Antibody Fv mutations against a Corchorus TF-B3 domain-containing protein

A loop arginine, contacted by both the heavy and light chains of the starting Fv, was the most distinctive residue of the site on the target, a TF-B3 domain-containing protein from Corchorus. All structures and outcomes below were computed, and none was measured at the bench.

Target sequence: MALCSKIIEHDDTGRYLTINQIYTEPFPSAAASGKLRVEDNNGIVWILSYRVKSGGTRVFSGDWPRFVQNYKVKAGNTIVIGMNGTGSTDHKIEVM

Starting Fv: VH: QVQLVQSGSELKKPGASVKVSCKASGYTFTEHDINWVRQAPGQGLEWMGWIDTGYGFPTYAQGFTGRFVFSLDTSVSTAYLQISSLKAEDTAVYYCARALEDDDDDDGFIDVMDVWGQGTTVTVSS VL: DIQMTQSPSTLSASVGDRVTITCRASQSIEKWLAWYQQKPGKAPKLLIYKASTLQSGVPSRFSGSGSGTEFTLTISSLQPDDFATYYCQQAYDSLYTFGQGTKLEIK

Predicted starting complex, target first:
Amino acid sequence: MALCSKIIEHDDTGRYLTINQIYTEPFPSAAASGKLRVEDNNGIVWILSYRVKSGGTRVFSGDWPRFVQNYKVKAGNTIVIGMNGTGSTDHKIEVM
Amino acid sequence: QVQLVQSGSELKKPGASVKVSCKASGYTFTEHDINWVRQAPGQGLEWMGWIDTGYGFPTYAQGFTGRFVFSLDTSVSTAYLQISSLKAEDTAVYYCARALEDDDDDDGFIDVMDVWGQGTTVTVSS
Amino acid sequence: DIQMTQSPSTLSASVGDRVTITCRASQSIEKWLAWYQQKPGKAPKLLIYKASTLQSGVPSRFSGSGSGTEFTLTISSLQPDDFATYYCQQAYDSLYTFGQGTKLEIK
């Protein structure tokens, strides 16, 4: 189940991933800025620092540039963060 | 007012262990990560890693994934560095440093070290 | 993984001189570079972050510039208090690295 997603833009392939959520319960919560542990399909855990900016934009950093380099993430790819039902972390991350 | 105070110098023999403390004051401890930085005699600064003070999850730089353990006691606003199986090459000054928190919508996280402890000299000799 | 290389390793200068120290990254780190000053026996002190933003309390004679792979720290008119070792640090990814340092000595 997807909690947030984005079609990657060129500016997302650097230090930050920026997600403008329009969900009724945006993820991650504004009150819980900090760290998000996400597991990918290869079982690698990435730690994404996140902050909720005024206006609701979620900005992810931390391991993000290393994730981009590892999977050669480019504009047009889709990033999905969702619940991790069977993994070692509460959340998972996928590149499509 | 914001400060990090580290435990005193340690003289140890090879094979022993040491635990360095870093007590924070003047700010909310769990809102700023703690970095550990090593400086061997006459050498430059070497980032060892950091610990998330909110959840207690450490990240270690390459070369520091074995004998080095970061931990916390949030009830006394203190971070710890433990080094086991000490070697002569562990002789260094060890610093703790607070991550700078940007206060709102200026590019998010800045990930620099704005407040440093005074350093703890660990000397390992036979 | 990201290597930071400073130049020069040692710099001799006189009070009143304008000095420039450079830092080169092995890949683009955009603007995510910090500069620190360290005096003997003391902890490092943050001078500049985001390549060019002065930390509070740092004298205006210090300035930083650059982006991508090449960065400079400039001291416009050297004061006695400025003789120290200077380090750059990348803050682009979660595995930070320091440059090897530049020692600024009195001539």

Numbering is sequential along each chain and follows no antibody scheme. Fv residues are marked heavy or light, and unmarked residues belong to the target.

At the start, that arginine, R15, formed a salt bridge with heavy D111, lay against light W32 and light Y92, and took part in backbone hydrogen bonds with both CDR3 loops. Heavy F109 rested on the strand from S49 to R51. Heavy D33 and CDR-H2 gathered around K35, while CDR-L3 met R66. Each mutant was made from, and compared with, the best design so far, called the reference.

Mutant 1. Taken together, heavy D105T + light D93R were predicted to disfavor binding strongly. Heavy D105 had made no lasting contact, while light D93 had lain against R66. The mutant could not be placed reliably on the target and was dropped. Repulsion between the new arginine and R66 was a plausible cause, though neither mutation was tested alone.

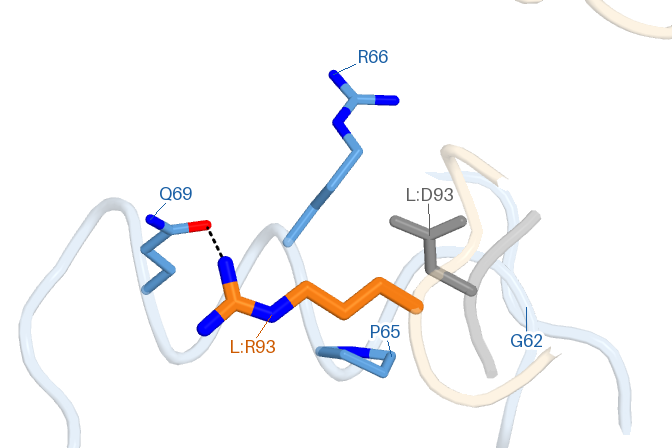
Light D93R near target G62, P65, R66 and Q69, with the old side chain gray, the new one orange and target residues blue. In every panel, a dashed line is a polar contact in that particular model; only those that persist from model to model count as bonds in the text.

Mutant 2. All told, heavy P58I + heavy G108E was predicted to bind far more strongly, and became the reference. The isoleucine brushed I47, and the glutamate, like the glycine before it, only grazed Y16 and R51. The clearer gains lay nearby: heavy D52 formed a salt bridge with K35, heavy Y55 settled against that lysine, and heavy F109 against Y16. One or both mutations may have reseated the loops.

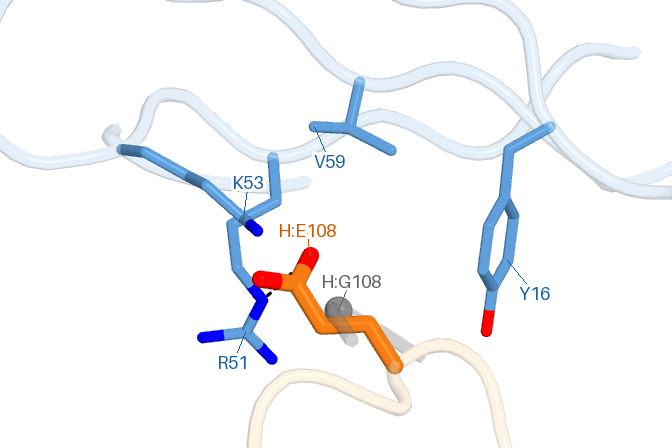
Heavy G108E with target Y16, R51, K53 and V59.

Mutant 3. Within CDR-H2, heavy Y55Q increased the predicted affinity and was carried forward. The tyrosine had leaned on G34 and K35. Glutamine stayed against K35 and added a hydrogen bond to its backbone, suggesting that a flexible amide suited this stretch of strand better than a bulky ring.

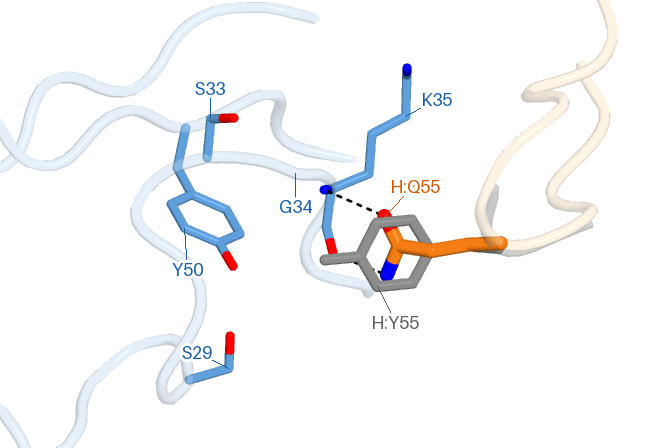
Heavy Y55Q with target S33, G34 and K35.

Mutant 4. Following heavy F57R + light E30W, the complex showed severely impaired binding in the prediction, and the reference stood. Heavy F57 had covered K35, R37 and I47, while light E30 had skimmed G14 and R15. No dependable binding geometry emerged. An arginine beside two basic residues was probably unfavorable, but the large tryptophan may also have contributed.

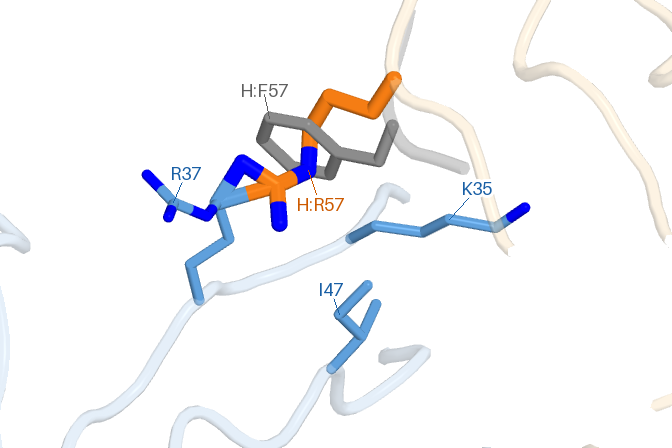
Heavy F57R with target K35, R37 and I47.

Mutant 5. Judged against the reference, heavy F57G + heavy F109H conferred greatly diminished predicted binding and was discarded. Glycine gave up the contacts with K35, R37 and I47. Histidine kept the backbone hydrogen bond to R15 and the contact with S49, but lost Y16, Y50, R51, V59 and S61. Heavy D52 and heavy Q55 also lost contacts with K35. The loss of nonpolar surface at either mutated position could have explained the drop.

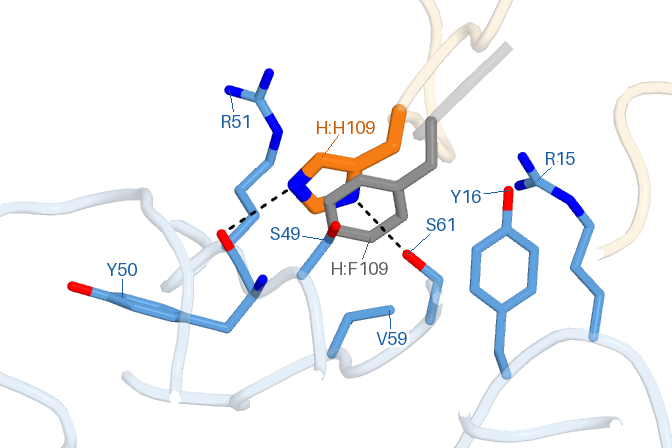
Heavy F109H with target R15, Y16, S49, Y50, R51, V59 and S61.

Mutant 6. With heavy D102E + light L95G swapped in, the Fv ended up a weaker predicted binder, and neither was kept. Despite its equal charge, the longer glutamate did not retain the aspartate's salt bridge to R51. Glycine hardly reached R66, where leucine had rested. A new salt bridge from light D1 to R66 apparently did not compensate.

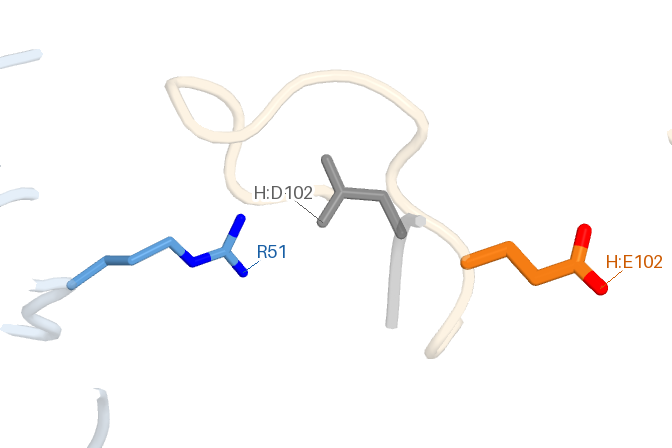
Heavy D102E with target R51.

Mutant 7. Taken on its own, heavy D52Y appeared binding-neutral in the prediction and was not adopted. Aspartate had both lain against K35 and paired with its charge, whereas tyrosine lay across G34 and K35. The broader contact of the ring may have offset the lost salt bridge.

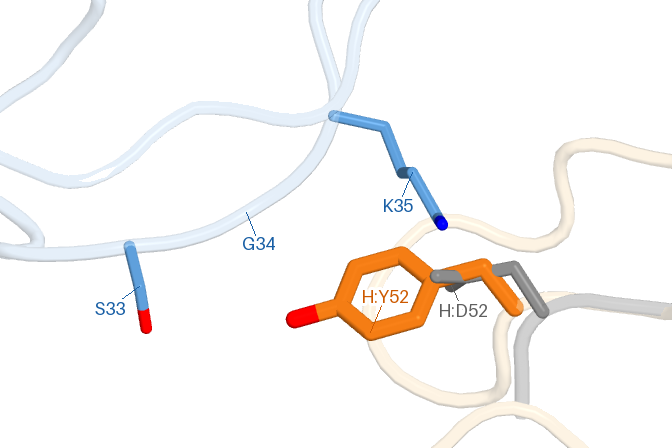
Heavy D52Y with target S33, G34 and K35.

Mutant 8. Overall, the light L95Y mutant was computed to bind about as well as the reference, which stayed in place. Tyrosine sat against R66 as leucine had, so either side chain seemed able to support the arginine. Light D1 and light D93 gained salt bridges to R66, with no evident benefit.

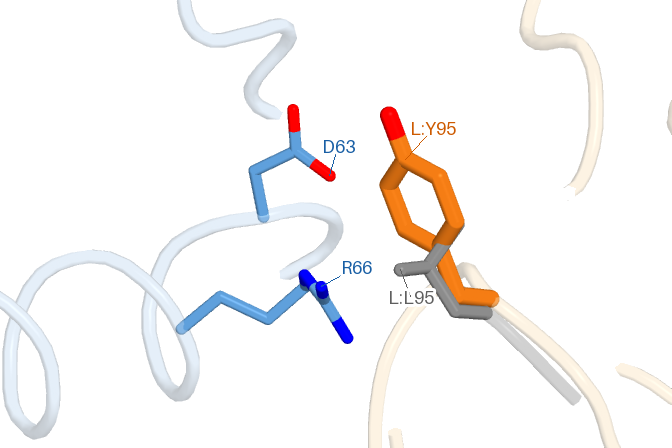
Light L95Y with target D63 and R66.

Mutant 9. Within the Fv, heavy D33Y + heavy E101L sharply decreased the predicted affinity and was set aside. The salt bridge from heavy D33 to K35 gave way to a faint tyrosine contact, and heavy D52 lost its bridge to the same lysine. Heavy position 101 made no persistent contact in either form. Leaving K35 without these acidic partners was the likelier cause, although an effect of the leucine on CDR-H3 could not be excluded.

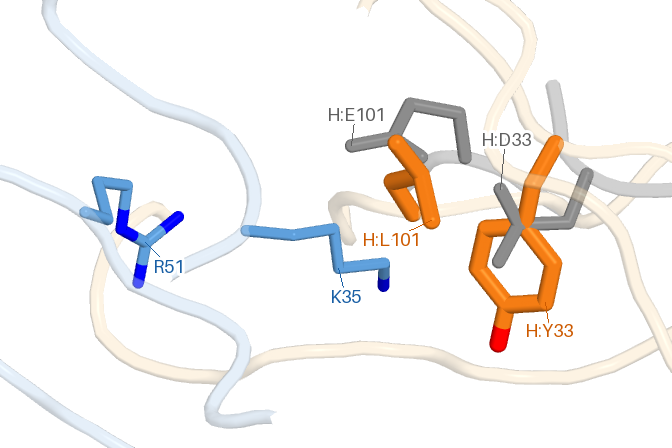
Heavy D33Y + heavy E101L with target K35 and R51.

Mutant 10. After light W32Y + light L95D, the modelled complex showed much poorer binding, and the pair was dropped. The tryptophan had lain against R15 and Y16, and the leucine against R66. The mutant's placement was too uncertain to assign contacts. A smaller ring at R15, the loss of a nonpolar neighbor for R66, or both may have been responsible.

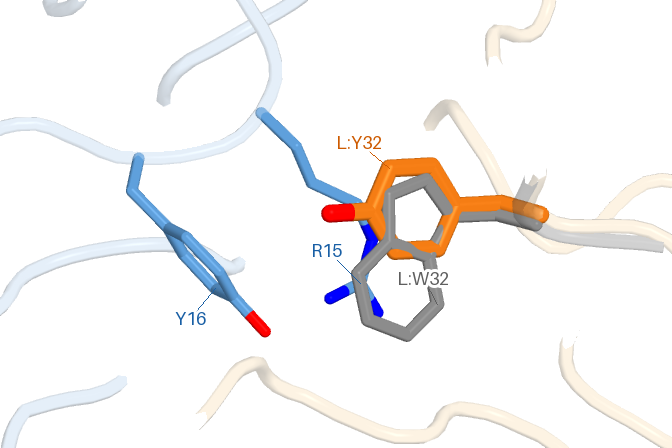
Light W32Y with target R15 and Y16, the mutant overlaid on the earlier design's pose.

Mutant 11. Compared with the reference, heavy I110L + light L95I conferred essentially no change in predicted binding and was not retained. Each exchanged one branched nonpolar side chain for its isomer, preserving a marginal contact with R15 and a fuller one with R66, respectively. Light D1 and light D93 gained salt bridges to R66, and light E30 a hydrogen bond to the R15 backbone, without shifting the outcome.

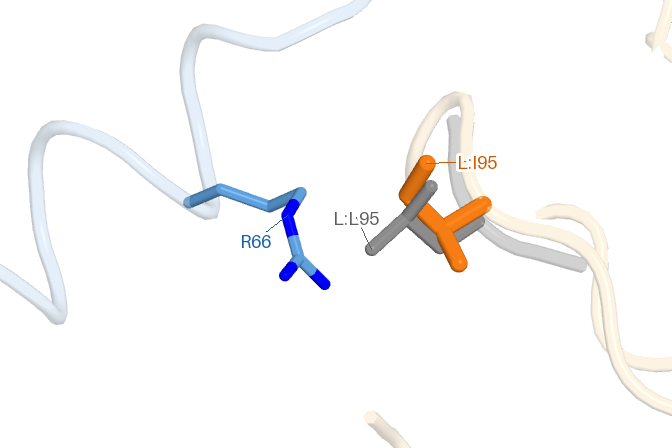
Light L95I with target R66.

Mutant 12. Swapping in heavy F57H + heavy I110N gave a weaker predicted binder, so the reference held. Histidine still met K35 and R37 but lost I47, and asparagine lost the isoleucine's slight contact with R15. A new backbone hydrogen bond between light S94 and G62 did not rescue the mutant. Both mutations made a nonpolar position more polar, and either may have carried the cost.

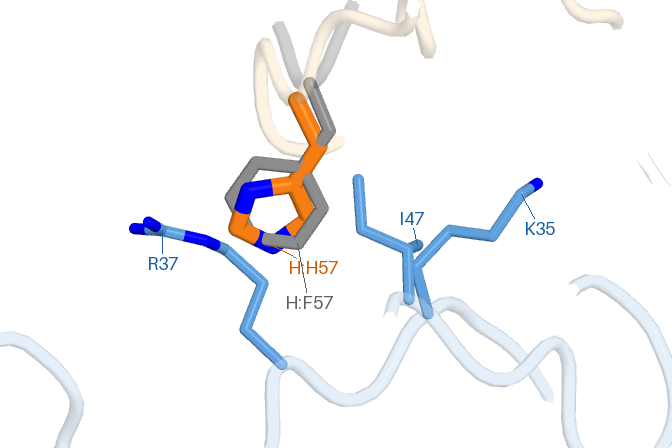
Heavy F57H with target K35, R37 and I47.

Mutant 13. By itself, heavy E108D appeared neutral for computed binding and was not kept. Glutamate had only grazed Y16 and R51. The shorter aspartate nestled against both, made backbone hydrogen bonds to R15 and Y16, and formed salt bridges with R51 and K53. These richer contacts left the flat result unexplained.

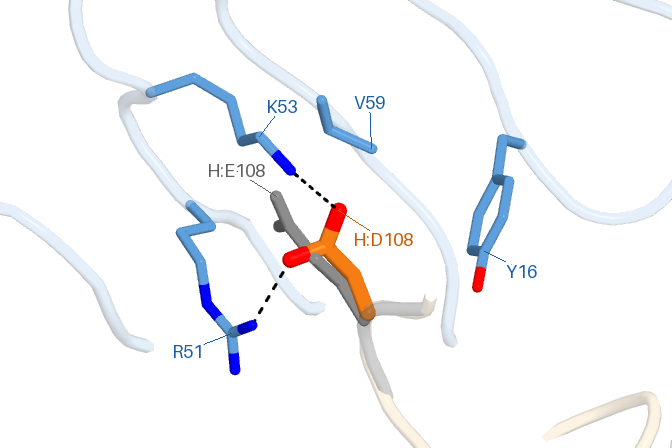
Heavy E108D with target Y16, R51, K53 and V59.

Mutant 14. On balance, heavy D107E + light A91F was predicted to bind much like the reference and did not replace it. The glutamate lost the aspartate's faint contact with Y16, and heavy D102 lost its salt bridge to R51. Light F91 kept the alanine's backbone hydrogen bond to R15, an interaction that may have depended little on the side chain.

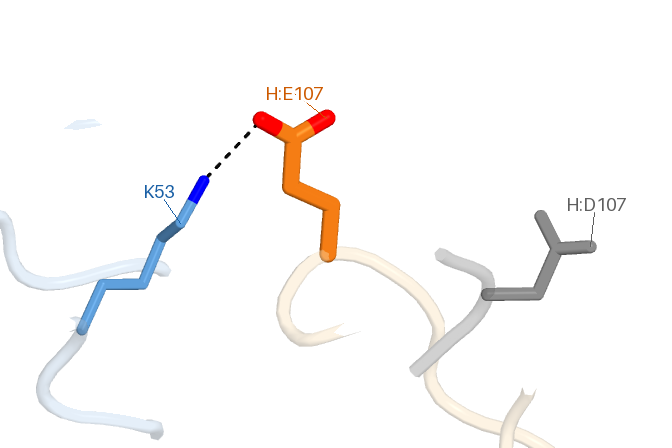
Heavy D107E with target K53, the earlier Fv overlaid on the new pose.

Mutant 15. Within CDR-H3, heavy E101D + heavy I110L did not appreciably alter the predicted affinity, and neither was carried forward. Aspartate gained a backbone hydrogen bond to R51 where glutamate had made no stable contact, and leucine stayed at the fringe of R15. Both positions seemed to tolerate conservative changes.

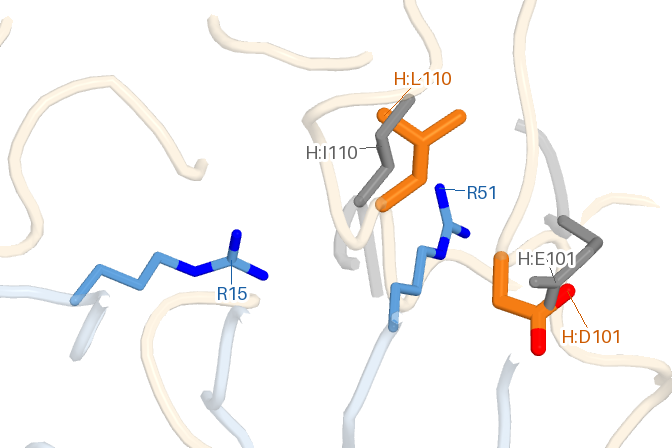
Heavy E101D + heavy I110L with target R15 and R51.

Mutant 16. Following heavy D111W + light L95F, the complex showed improved predicted binding, and this mutant became the reference. Tryptophan traded the salt bridge to R15 for close contact with R15, S61 and G62, while phenylalanine took the leucine's place against R66. Light D1 gained a salt bridge to R66, and light Y92 a hydrogen bond to the R15 backbone. Contacts from heavy D102 to R51, light W32 to Y16 and light S94 to D63 were lost. Aromatic rings can stack favorably on arginine, and the neutral light L95Y hinted that the tryptophan mattered more, but neither mutation was isolated.

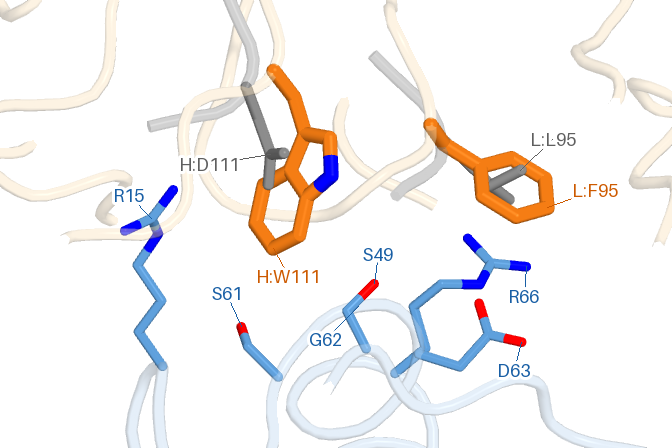
Heavy D111W + light L95F with target R15, S61, G62, D63 and R66.

Mutant 17. Set against the new reference, heavy D52S + heavy D107N conferred far weaker predicted binding and was discarded. Heavy D52 had formed a salt bridge with K35, and heavy D107 by now had one with K53, plus a backbone hydrogen bond to R51. No trustworthy arrangement of the complex was found. Since heavy D52Y had been tolerated, lost charge at that position was not a sufficient explanation. The small size of serine or the loss of the K53 partner may have mattered.

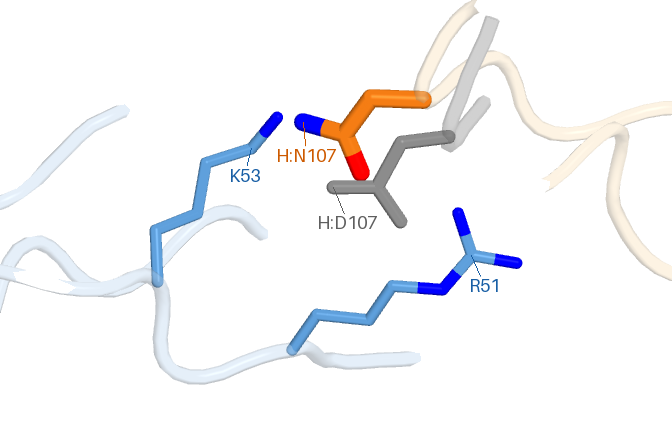
Heavy D107N with target R51 and K53, the mutant overlaid on the earlier design's pose.

Mutant 18. With light E30W + light Y92F in place, the Fv ended up a much weaker predicted binder, and the reference was kept. Tryptophan lay against G14, whereas glutamate had skimmed R15. Phenylalanine touched G14 and retained the contacts with R15 and P65 and its own backbone hydrogen bond, but lacked the hydroxyl that had bonded to the R15 backbone. Salt bridges from heavy D102 to R51 and light D93 to R66 appeared, as did a backbone hydrogen bond from heavy F109 to Y16. The missing hydroxyl or the added bulk may have outweighed these gains.

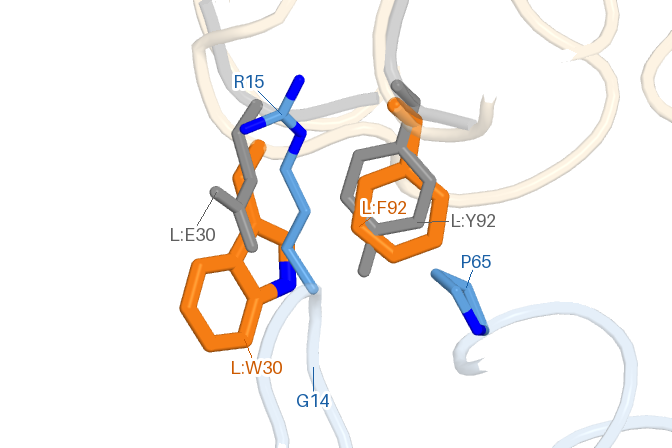
Light E30W + light Y92F with target G14, R15 and P65.

The best design overall was mutant 16, carrying heavy Y55Q + heavy P58I + heavy G108E + heavy D111W + light L95F. It was predicted to bind far better than the starting Fv, with a confidently modelled interface.

Final Fv: VH: QVQLVQSGSELKKPGASVKVSCKASGYTFTEHDINWVRQAPGQGLEWMGWIDTGQGFITYAQGFTGRFVFSLDTSVSTAYLQISSLKAEDTAVYYCARALEDDDDDDEFIWVMDVWGQGTTVTVSS VL: DIQMTQSPSTLSASVGDRVTITCRASQSIEKWLAWYQQKPGKAPKLLIYKASTLQSGVPSRFSGSGSGTEFTLTISSLQPDDFATYYCQQAYDSFYTFGQGTKLEIK

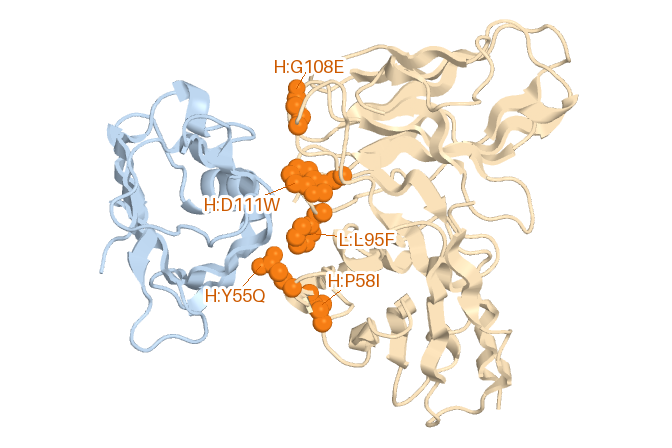
The whole final complex, with the target pale blue, the Fv pale orange and side chains that differ from the start as orange spheres.

The predictions favored an Fv that met this basic site with both aromatic surface and well-placed acids. Around R15 they favored heavy W111, light W32 and light Y92 with its hydroxyl. Phenylalanine suited heavy 109, against Y16 and the neighboring strands, and heavy 57, over K35, R37 and I47. K35 was best served by an acid at heavy 33, aspartate or tyrosine at heavy 52 and glutamine at heavy 55, alongside the unvaried heavy W50. Acids at heavy 107 and 108 suited the region of R51 and K53, and a sizeable aliphatic or aromatic residue at light 95 suited R66.

The predictions argued against small, polar or basic replacements for the two heavy-chain phenylalanines, arginine at light 93, glycine or aspartate at light 95, tryptophan at light 30, and stripping K35 or K53 of acidic partners, although each warning came from paired mutations. Extra salt bridges alone were no guarantee of better predicted binding.